User: Which surface of the target does this nanobody cover? The target is a PIN domain protein from Marinobacter, and both chains are numbered sequentially from their first residue.
Target sequence: MEMTSLRACCLDASVLVKWHVDEEGSEIVRSFIDSEATLYTTPFCFYEALGVLKVKYLYRKELTKEQYLNACFDLGCEFEARLHEMEDIDVCKPPYLLRSIELARRYDLDVSDAFQILSVKEGFFAGGIEGSETVLVTADTKLANTAASEGLRVLNVLKPSNPS
Starting nanobody sequence: QVQLVESGGGLVQAGGSLRLSCAASGSISSLSARGWYRQAPGKQRELVATIYSGGRPYYADSVKGRFTISRDNAKNTVYLQMNSLKPEDTAVYYCRHLQLEDGQFQSYWGQGTQVTVSS

This is the structural model for those sequences.
Amino acid sequence: MEMTSLRACCLDASVLVKWHVDEEGSEIVRSFIDSEATLYTTPFCFYEALGVLKVKYLYRKELTKEQYLNACFDLGCEFEARLHEMEDIDVCKPPYLLRSIELARRYDLDVSDAFQILSVKEGFFAGGIEGSETVLVTADTKLANTAASEGLRVLNVLKPSNPS
Amino acid sequence: QVQLVESGGGLVQAGGSLRLSCAASGSISSLSARGWYRQAPGKQRELVATIYSGGRPYYADSVKGRFTISRDNAKNTVYLQMNSLKPEDTAVYYCRHLQLEDGQFQSYWGQGTQVTVSS
């Protein structure tokens, strides 16, 4: 094996949020992330993470304005260091949106979670990155189980067993 | 513009300690991160530790438990306390300040300070 990693860890929004917000599971997520040299995400997952931070600040009152802005900035800093953004399928195109709706209906997911599955299943990451096999990395148990049912390799960082 | 002044490097025996300082001046943004990178001869520059805008630290595995990064906002200074130093820690240590300027990430680097750990 040449020094190349055999897996490409694609982080979903739940992991991105727990990385830079102090909440249940954050220490576990950070420990996992600190053990990995190269991490990936998609623009969709990043924007979903920003949406979650907004909800925590504006609606759930779990973050102050400064904590919210710091978390958003700190997520951006990770692209300067360890996090790689990959271009992905366009959620605004009807074929991908309609398939996301079908997955959401089948598994009783919200559409954004269904799109995250589709993105890894059929997008840029579907064939792996430079010979590496893609692993969807999430802190959301329902998303992890659903992605595994769709045949994806999945790591649930909060309930680690064997990656599928 | 941001200027960085690094200090605290030097020669130390294995097992010893050093404290690096990185003082920033100029137009400092409240949305900023600062950290330390190091480069040993013949190797690529690597991230050692960073303190994020929200105050949370990150450490590379090679220094975790031995190095501590901290921040004094009143002095615009970030410190790296390096304990239990090893010959493998020998490198030039660079301070990096990253901040938001005009909608862009702007990166500033110090001149570097030499840390030499003798066996």
């Amino acid at each position: 094996m040449e020094m190349t990693s055999l897996r490409a860890c694609c982080l979903d929004a739940s992991v991105l949020v727990k990385w830079h917000v102090d909440e249940e599971g954050s220490e576990i997520v950070r420990s996992f992330i600190d053990s990995e040299a190269t991490l990936y995400t998609t623009p969709f997952c990043f924007y979903e993470a920003l949406g979650v931070l907004k909800v925590k600040y504006l609606y759930r009152k779990e973050l102050t304005k400064e904590q919210y802005l710091n978390a958003c900035f700190d997520l951006g800093c990770e692209f300067e260091a360890r996090l790689h953004e990959m271009e992905d399928i366009d959620v605004c195109k009807p074929p991908y949106l309609l398939r996301s709706i079908e997955l959401a209906r089948r598994y009783d997911l919200d559409v954004s979670d269904a799109f995250q599955i589709l993105s890894v299943k059929e997008g840029f990451f579907a064939g792996g990155i430079e010979g590496s096999e893609t692993v969807l990395v999430t802190a959301d148990t329902k998303l992890a189980n659903t992605a595994a049912s769709e045949g994806l390799r999945v790591l649930n960082v909060l309930k680690p067993s064997n990656p599928s | 513009q941001v200027q960085l002044v690094e200090s605290g490097g030097g020669l130390v025996q294995a097992g010893g300690s050093l404290r690096l300082s990185c003082a920033a001046s100029g137009s400092i943004s409240s949305l900023s991160a600062r950290g330390w990178y190091r480069q040993a001869p013949g190797k690529q520059r690597e991230l050692v530790a960073t303190i994020y805008s929200g105050g949370r630290p990150y450490y590379a595995d090679s220094v975790k438990g031995r190095f501590t990064i901290s921040r004094d906002n009143a002095k615009n200074t970030v410190y790296l306390q390096m304990n239990s130093l090893k010959p493998e820690d020998t490198a030039v240590y660079y301070c990096r300040h990253l901040q938001l300027e005009d909608g862009q990430f702007q990166s500033y680097w110090g001149q570097g300070t030499q840390v030499t750990v003798s066996s």

Expert: It covers a mostly helical face. Target L69, N70, F73, D74, G76, C77, E78 and E80 form its center, with W19, H20, D22, R30 and D34 to one side. The surface mixes greasy patches with several acids. In the starting model, binder L31 and F105 lie against target F73, Y52 reaches H20, D74, C77 and E78, and S53 and G54 make backbone H-bonds to D74. Binder K64 and R96 form salt bridges with target D34 and E80. All of this is computed: the structures are models, and the binding outcomes are estimates from predicted interfaces that nobody has measured.

User: Take that as the parent sequence. What happens with the substitutions Y52→F and L98→I?

Expert: Predicted affinity is lower. Y52 contacts target H20, D74, C77 and E78 and H-bonds to E78, while L98 touches C77 and E80. The variant's model doesn't place either new side chain reliably. Phenylalanine lacks the hydroxyl needed for Y52's H-bond, which may contribute, but the two changes can't be separated. The parent sequence stays.

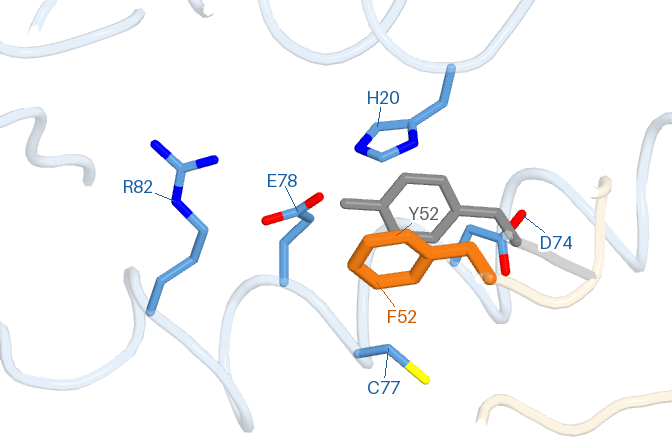
Close-up of Y52→F, with the old side chain gray, the new one orange and target residues including H20, D74, C77 and E78 in blue. In every panel, a dashed line is a polar contact in that particular model; the discussion ignores those that don't recur across predictions.

User: What about Y52→W, Y58→L and L98→D together?

Expert: This variant is computed to be strongly unfavorable. Y58 starts out against target D34 and R82, and L98 against C77 and E80. None of the three replacements has a dependable modelled position. One likely problem is D98, which puts a negative charge where leucine sat beside the target's acidic E80. The parent is still the starting design.

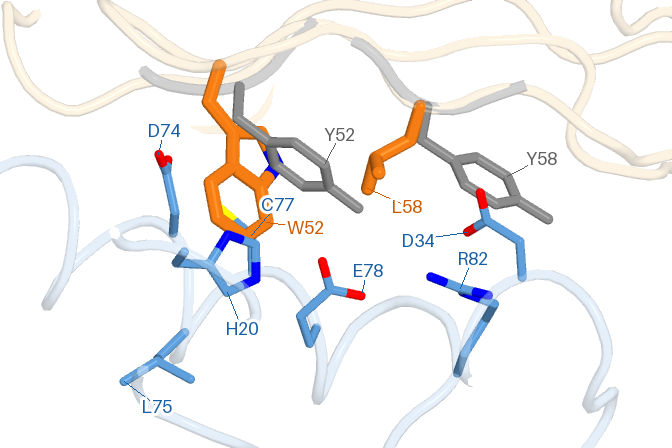
Close-up of Y52→W and Y58→L laid onto the earlier design's pose, near target H20, D34, D74 and E78.

User: And A33→R, Y52→H and R56→W?

Expert: Predicted affinity is higher. A33 had only slight contact with the target, whereas R33 forms salt bridges with D74 and E78 and also touches C77. H52 keeps only D74 from tyrosine's contacts. At 56, an arginine close to the like-charged target R30 gives way to a tryptophan that covers H20, V21, D22 and R30. The model also loses K64's salt bridge with D34 and L98's contacts. Placing a positive charge between two target acids probably helps, though the three edits were not tested apart. All three enter the parent sequence.

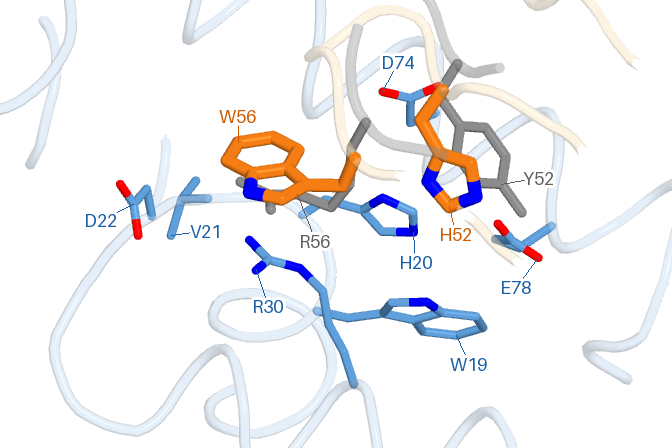
Close-up of R56→W and Y52→H, near target H20, D22, R30, D74 and E78.

User: Now S53→L, G54→R and W56→Y on that new parent?

Expert: The outcome is a large drop in predicted affinity. S53 lies against target N70 and F73, H-bonds to N70 and, like G54, makes a backbone H-bond to D74. The model can't settle the replacements into a trustworthy arrangement. L53 and R54 are both much bulkier than the residues they replace, so crowding is a plausible cause. The parent is unchanged.

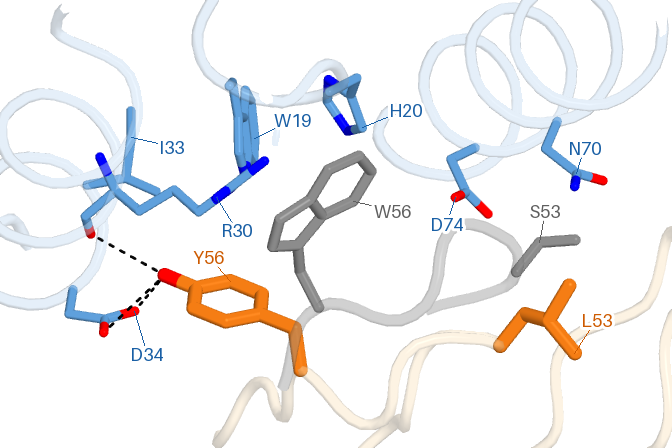
Close-up of W56→Y and S53→L, near target W19, H20, R30, N70 and D74.

User: What do R33→V, G54→S and W56→R do?

Expert: They are computed to be highly unfavorable together. Valine has no charge, so it can't form R33's salt bridges with target D74 and E78, and that is the likeliest loss. G54's backbone H-bond to D74 and W56's broad contact are also in play, but no new contacts can be read with confidence. The parent keeps R33, G54 and W56.

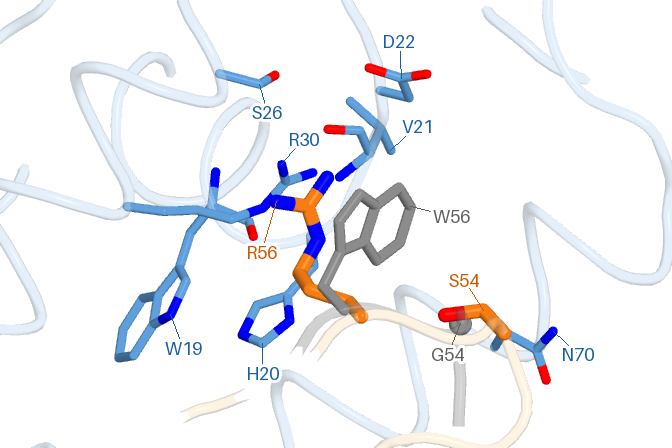
Close-up of W56→R and G54→S laid onto the earlier design's pose, near target H20, D22, R30 and N70.

User: How does the variant with S53→G, G54→M and F105→I fare?

Expert: Its predicted affinity is lower. G53 keeps the backbone H-bond to target D74 but gives up contact with N70 and F73. M54 loses its own backbone H-bond to D74 and rests on Q67 instead. F105 had covered F73, G76 and C77, and I105 retains only C77. The smaller, non-aromatic side chain may cover this patch less well, although the other edits could share the blame. None is kept.

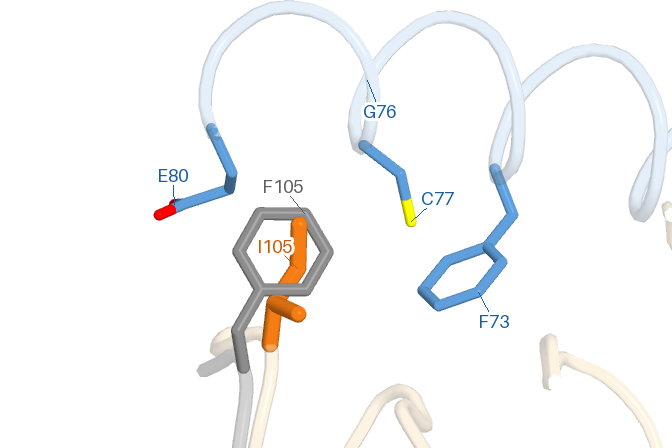
Close-up of F105→I, near target F73, G76, C77 and E80.

User: What if only W56→R and L98→F change?

Expert: Predicted affinity is much lower. W56 spans target H20, V21, D22 and R30, while L98 has only a faint touch on F73 and C77 in this parent. Neither new residue is placed with confidence, so the contacts don't explain the size of the fall. The larger ring at 98 may fit poorly, but this pair can't show that. The parent stands.

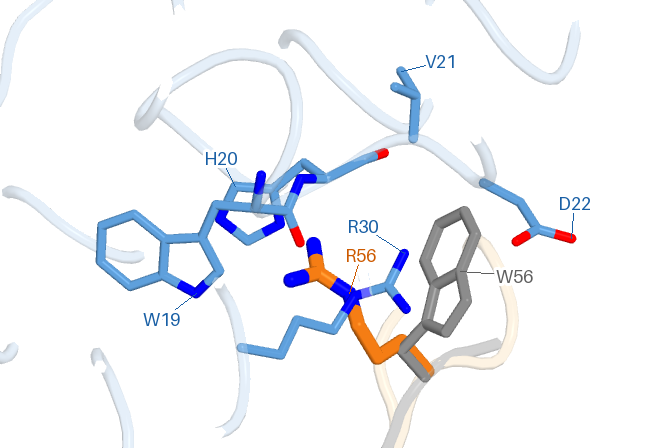
Close-up of W56→R laid onto the earlier design's pose, near target W19, H20, D22 and R30.

User: And R33→A, S53→A and G54→S?

Expert: That combination is computed to be very unfavorable. Alanine at 33 removes the charge that pairs with target D74 and E78, which is the simplest explanation. A53 also gives up serine's side-chain H-bond to N70, and S54 replaces a glycine with a backbone H-bond to D74. The variant's own interface is too uncertain to apportion the loss, and the parent remains as it was.

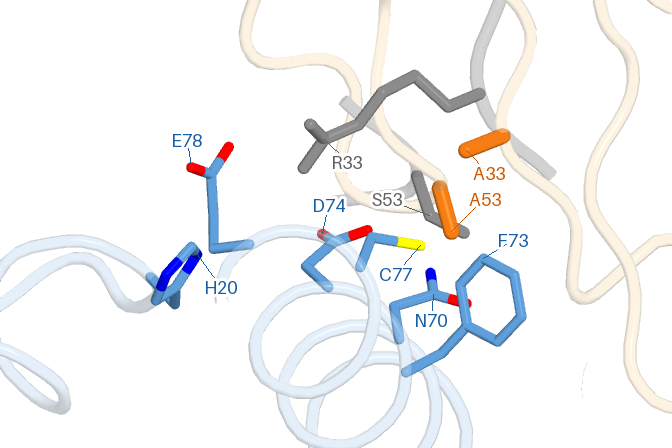
Close-up of S53→A and R33→A, near target N70, F73, D74 and E78.

User: Try H52→Y, W56→R and Y58→W. What is the prediction?

Expert: Predicted affinity is higher. Y52 touches target H20 as well as D74. R56 gives up tryptophan's wide contact and sits near the like-charged R30, but its side chain H-bonds to the backbone of W19. W58 trades contact with R82 for an H-bond to D34. Elsewhere, L98 regains C77 and L100 loses F73. The new polar contacts may outweigh the lost ones, though no single edit can take the credit. The parent now carries Y52, R56 and W58 alongside R33.

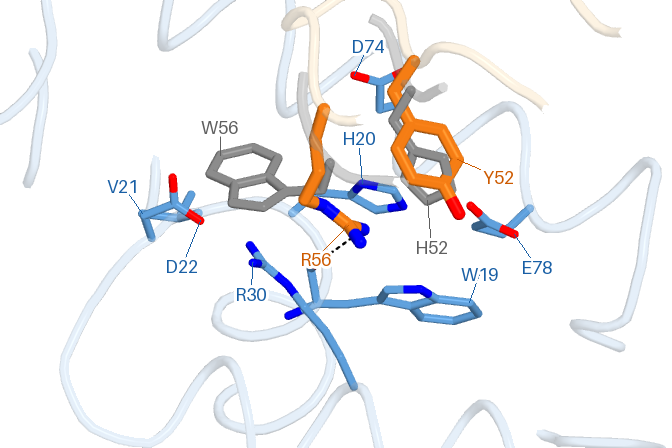
Close-up of W56→R and H52→Y, near target W19, H20, R30 and D74.

User: On that parent, what about R33→S, Q104→E and F105→P?

Expert: Predicted affinity falls sharply. R33 holds salt bridges with target D74 and E78 and a side-chain H-bond to the backbone of D74, and F105 covers F73, G76, C77 and E80. Q104 has no steady contact. Serine can't replace arginine's charge, nor proline the aromatic ring, so either loss could matter. The modelled interface is too unsure to say more, and nothing is adopted.

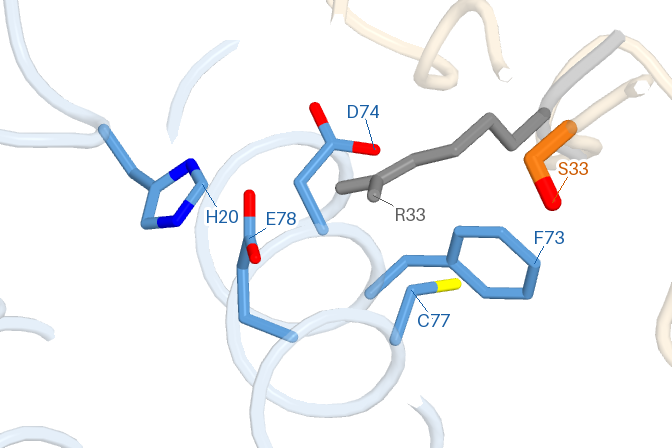
Close-up of R33→S, near target D74, C77 and E78.

User: Then Y52→N with Q99→Y?

Expert: This pair is computed to be strongly unfavorable. Y52 lies against target H20 and D74, while Q99 only grazes F73. Asparagine is smaller and has no aromatic ring, so it probably covers less of that spot. Neither replacement gets a reliable position, and Y99 may contribute too. Y52 and Q99 stay.

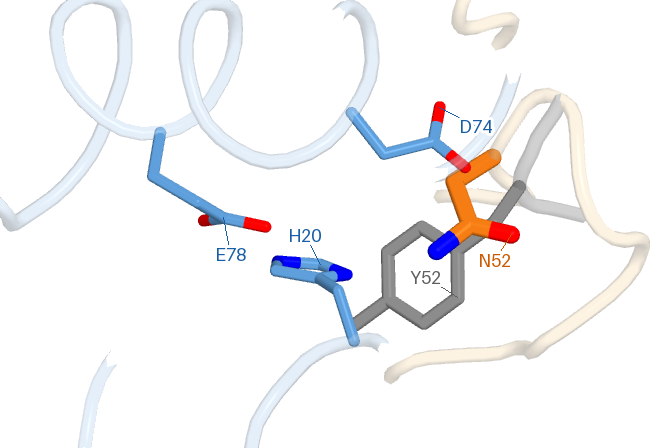
Close-up of Y52→N, near target H20, D74 and E78.

User: What follows from L31→Y, S53→T and G54→S?

Expert: A large loss of predicted affinity, despite a readable interface. Y31 keeps leucine's contacts with target L69, N70 and F73. T53 swaps the side-chain H-bond to N70 for one to D74 and keeps its backbone H-bond there, but S54 loses glycine's. Binder W58, K64 and R96 even gain contacts with R82, D34 and E80. The lost backbone H-bond may count, but the contacts don't account for so large a drop. The parent is unaltered.

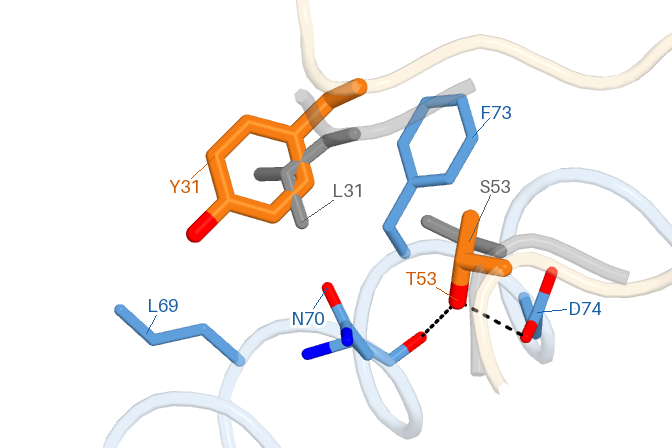
Close-up of S53→T and L31→Y, near target L69, N70, F73 and D74.

User: And L31→F with F105→Y?

Expert: Predicted affinity is lower, and the contacts don't say why. F31 still meets target L69, N70 and F73, and Y105 still meets F73, G76, C77 and E80. The parent keeps L31 and F105.

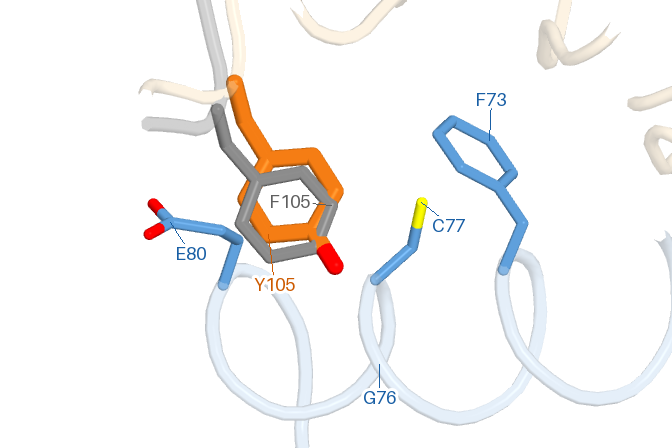
Close-up of F105→Y, near target F73, G76, C77 and E80.

User: How about G54→Q, R56→Y and L98→H?

Expert: Together they are computed to be highly unfavorable. Tyrosine is uncharged and shorter than arginine, so it may not replace R56's side-chain H-bond to the backbone of target W19. G54's backbone H-bond to D74 and L98's contact with C77 are also at risk. With no dependable pose for the new residues, the share of each is unknown. The parent holds.

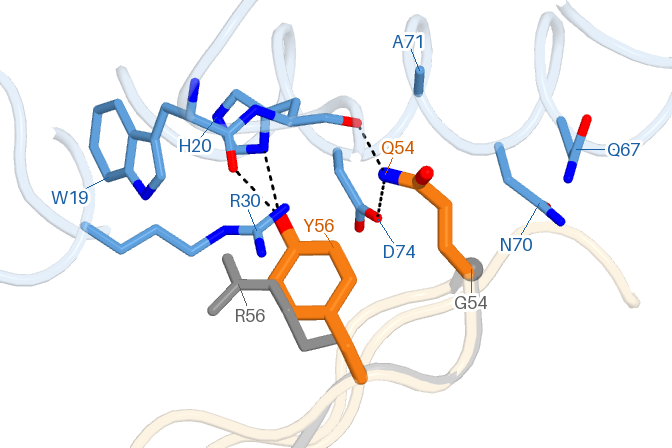
Close-up of R56→Y and G54→Q, near target W19, R30, N70 and D74.

User: R33→P, Y52→F and L98→F?

Expert: Predicted affinity is far lower. Proline can't supply the positive charge that R33 offers target D74 and E78, which is probably a major loss. Y52's contact with H20 and D74 and L98's with C77 are disturbed as well, and the model gives no firm picture of what replaces them. All three substitutions are dropped.

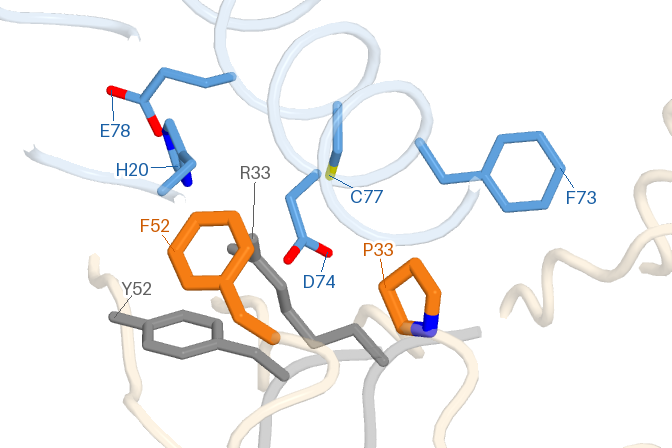
Close-up of R33→P and Y52→F, near target H20, D74 and E78.

User: Finally, S53→A and L100→N?

Expert: Predicted affinity is higher. A53 loses serine's side-chain H-bond to target N70 but keeps its contact with N70 and F73 and its backbone H-bond to D74. Position 100 only brushes F73 before and after. The contacts don't explain the gain, and the two edits can't be separated. Both join the parent sequence.

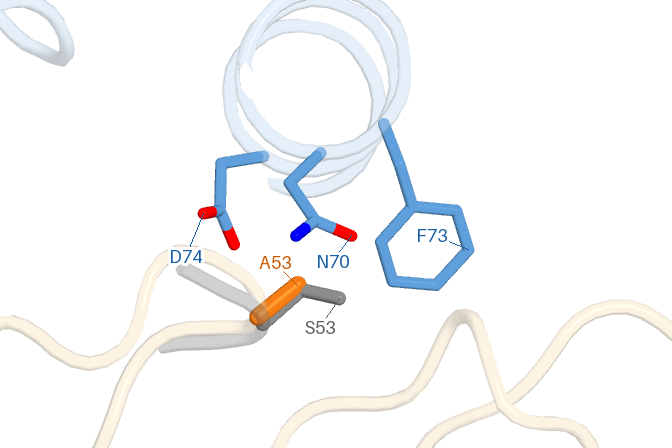
Close-up of S53→A, near target N70, F73 and D74.

User: Which sequence is the overall best, and what does this target want from a binder?

Expert: The last parent is the best, with a predicted affinity far higher than the start's and a modelled interface of moderate confidence. It differs from the start by A33→R, S53→A, Y58→W and L100→N.
Final nanobody sequence: QVQLVESGGGLVQAGGSLRLSCAASGSISSLSRRGWYRQAPGKQRELVATIYAGGRPWYADSVKGRFTISRDNAKNTVYLQMNSLKPEDTAVYYCRHLQNEDGQFQSYWGQGTQVTVSS

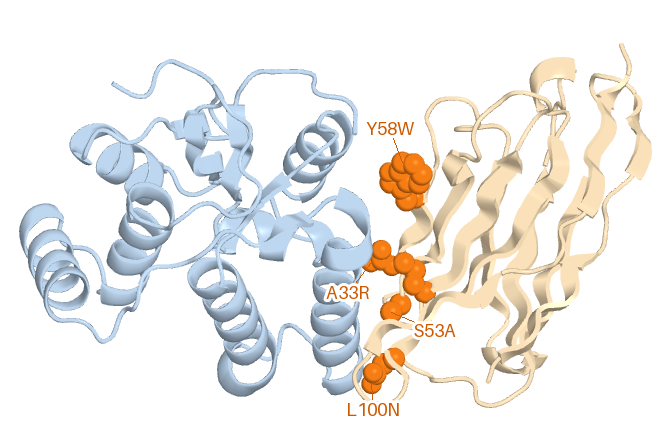
The whole final complex, with the target pale blue, the binder pale orange and the side chains changed from the start shown as orange spheres.

The predictions favor a long, positive side chain at 33, facing target D74 and E78: every variant that replaces R33 with a small or uncharged residue does much worse, always with other edits present. They favor tyrosine at 52, against H20 and D74. Histidine there appears in one improved combination, but phenylalanine, tryptophan and asparagine appear only in losing ones.

Keep glycine at 54, where its backbone meets D74, since all four replacements tried coincide with losses. At 53, small alanine suits the best design, although it also appears in a losing trio. Leucine at 31 and phenylalanine at 105 are the safest choices around F73, and leucine at 98 outlasts every alternative tried. Position 56 is less clear: arginine and tryptophan each appear in an improvement, arginine also in losses, and tyrosine only in losses. Tryptophan at 58 comes with a gain and an H-bond to D34.

Avoid giving up the positive charge at 33, crowding 53 and 54, or adding acids near this acidic surface. Most edits were tested in groups, so these are leanings, not proven rules.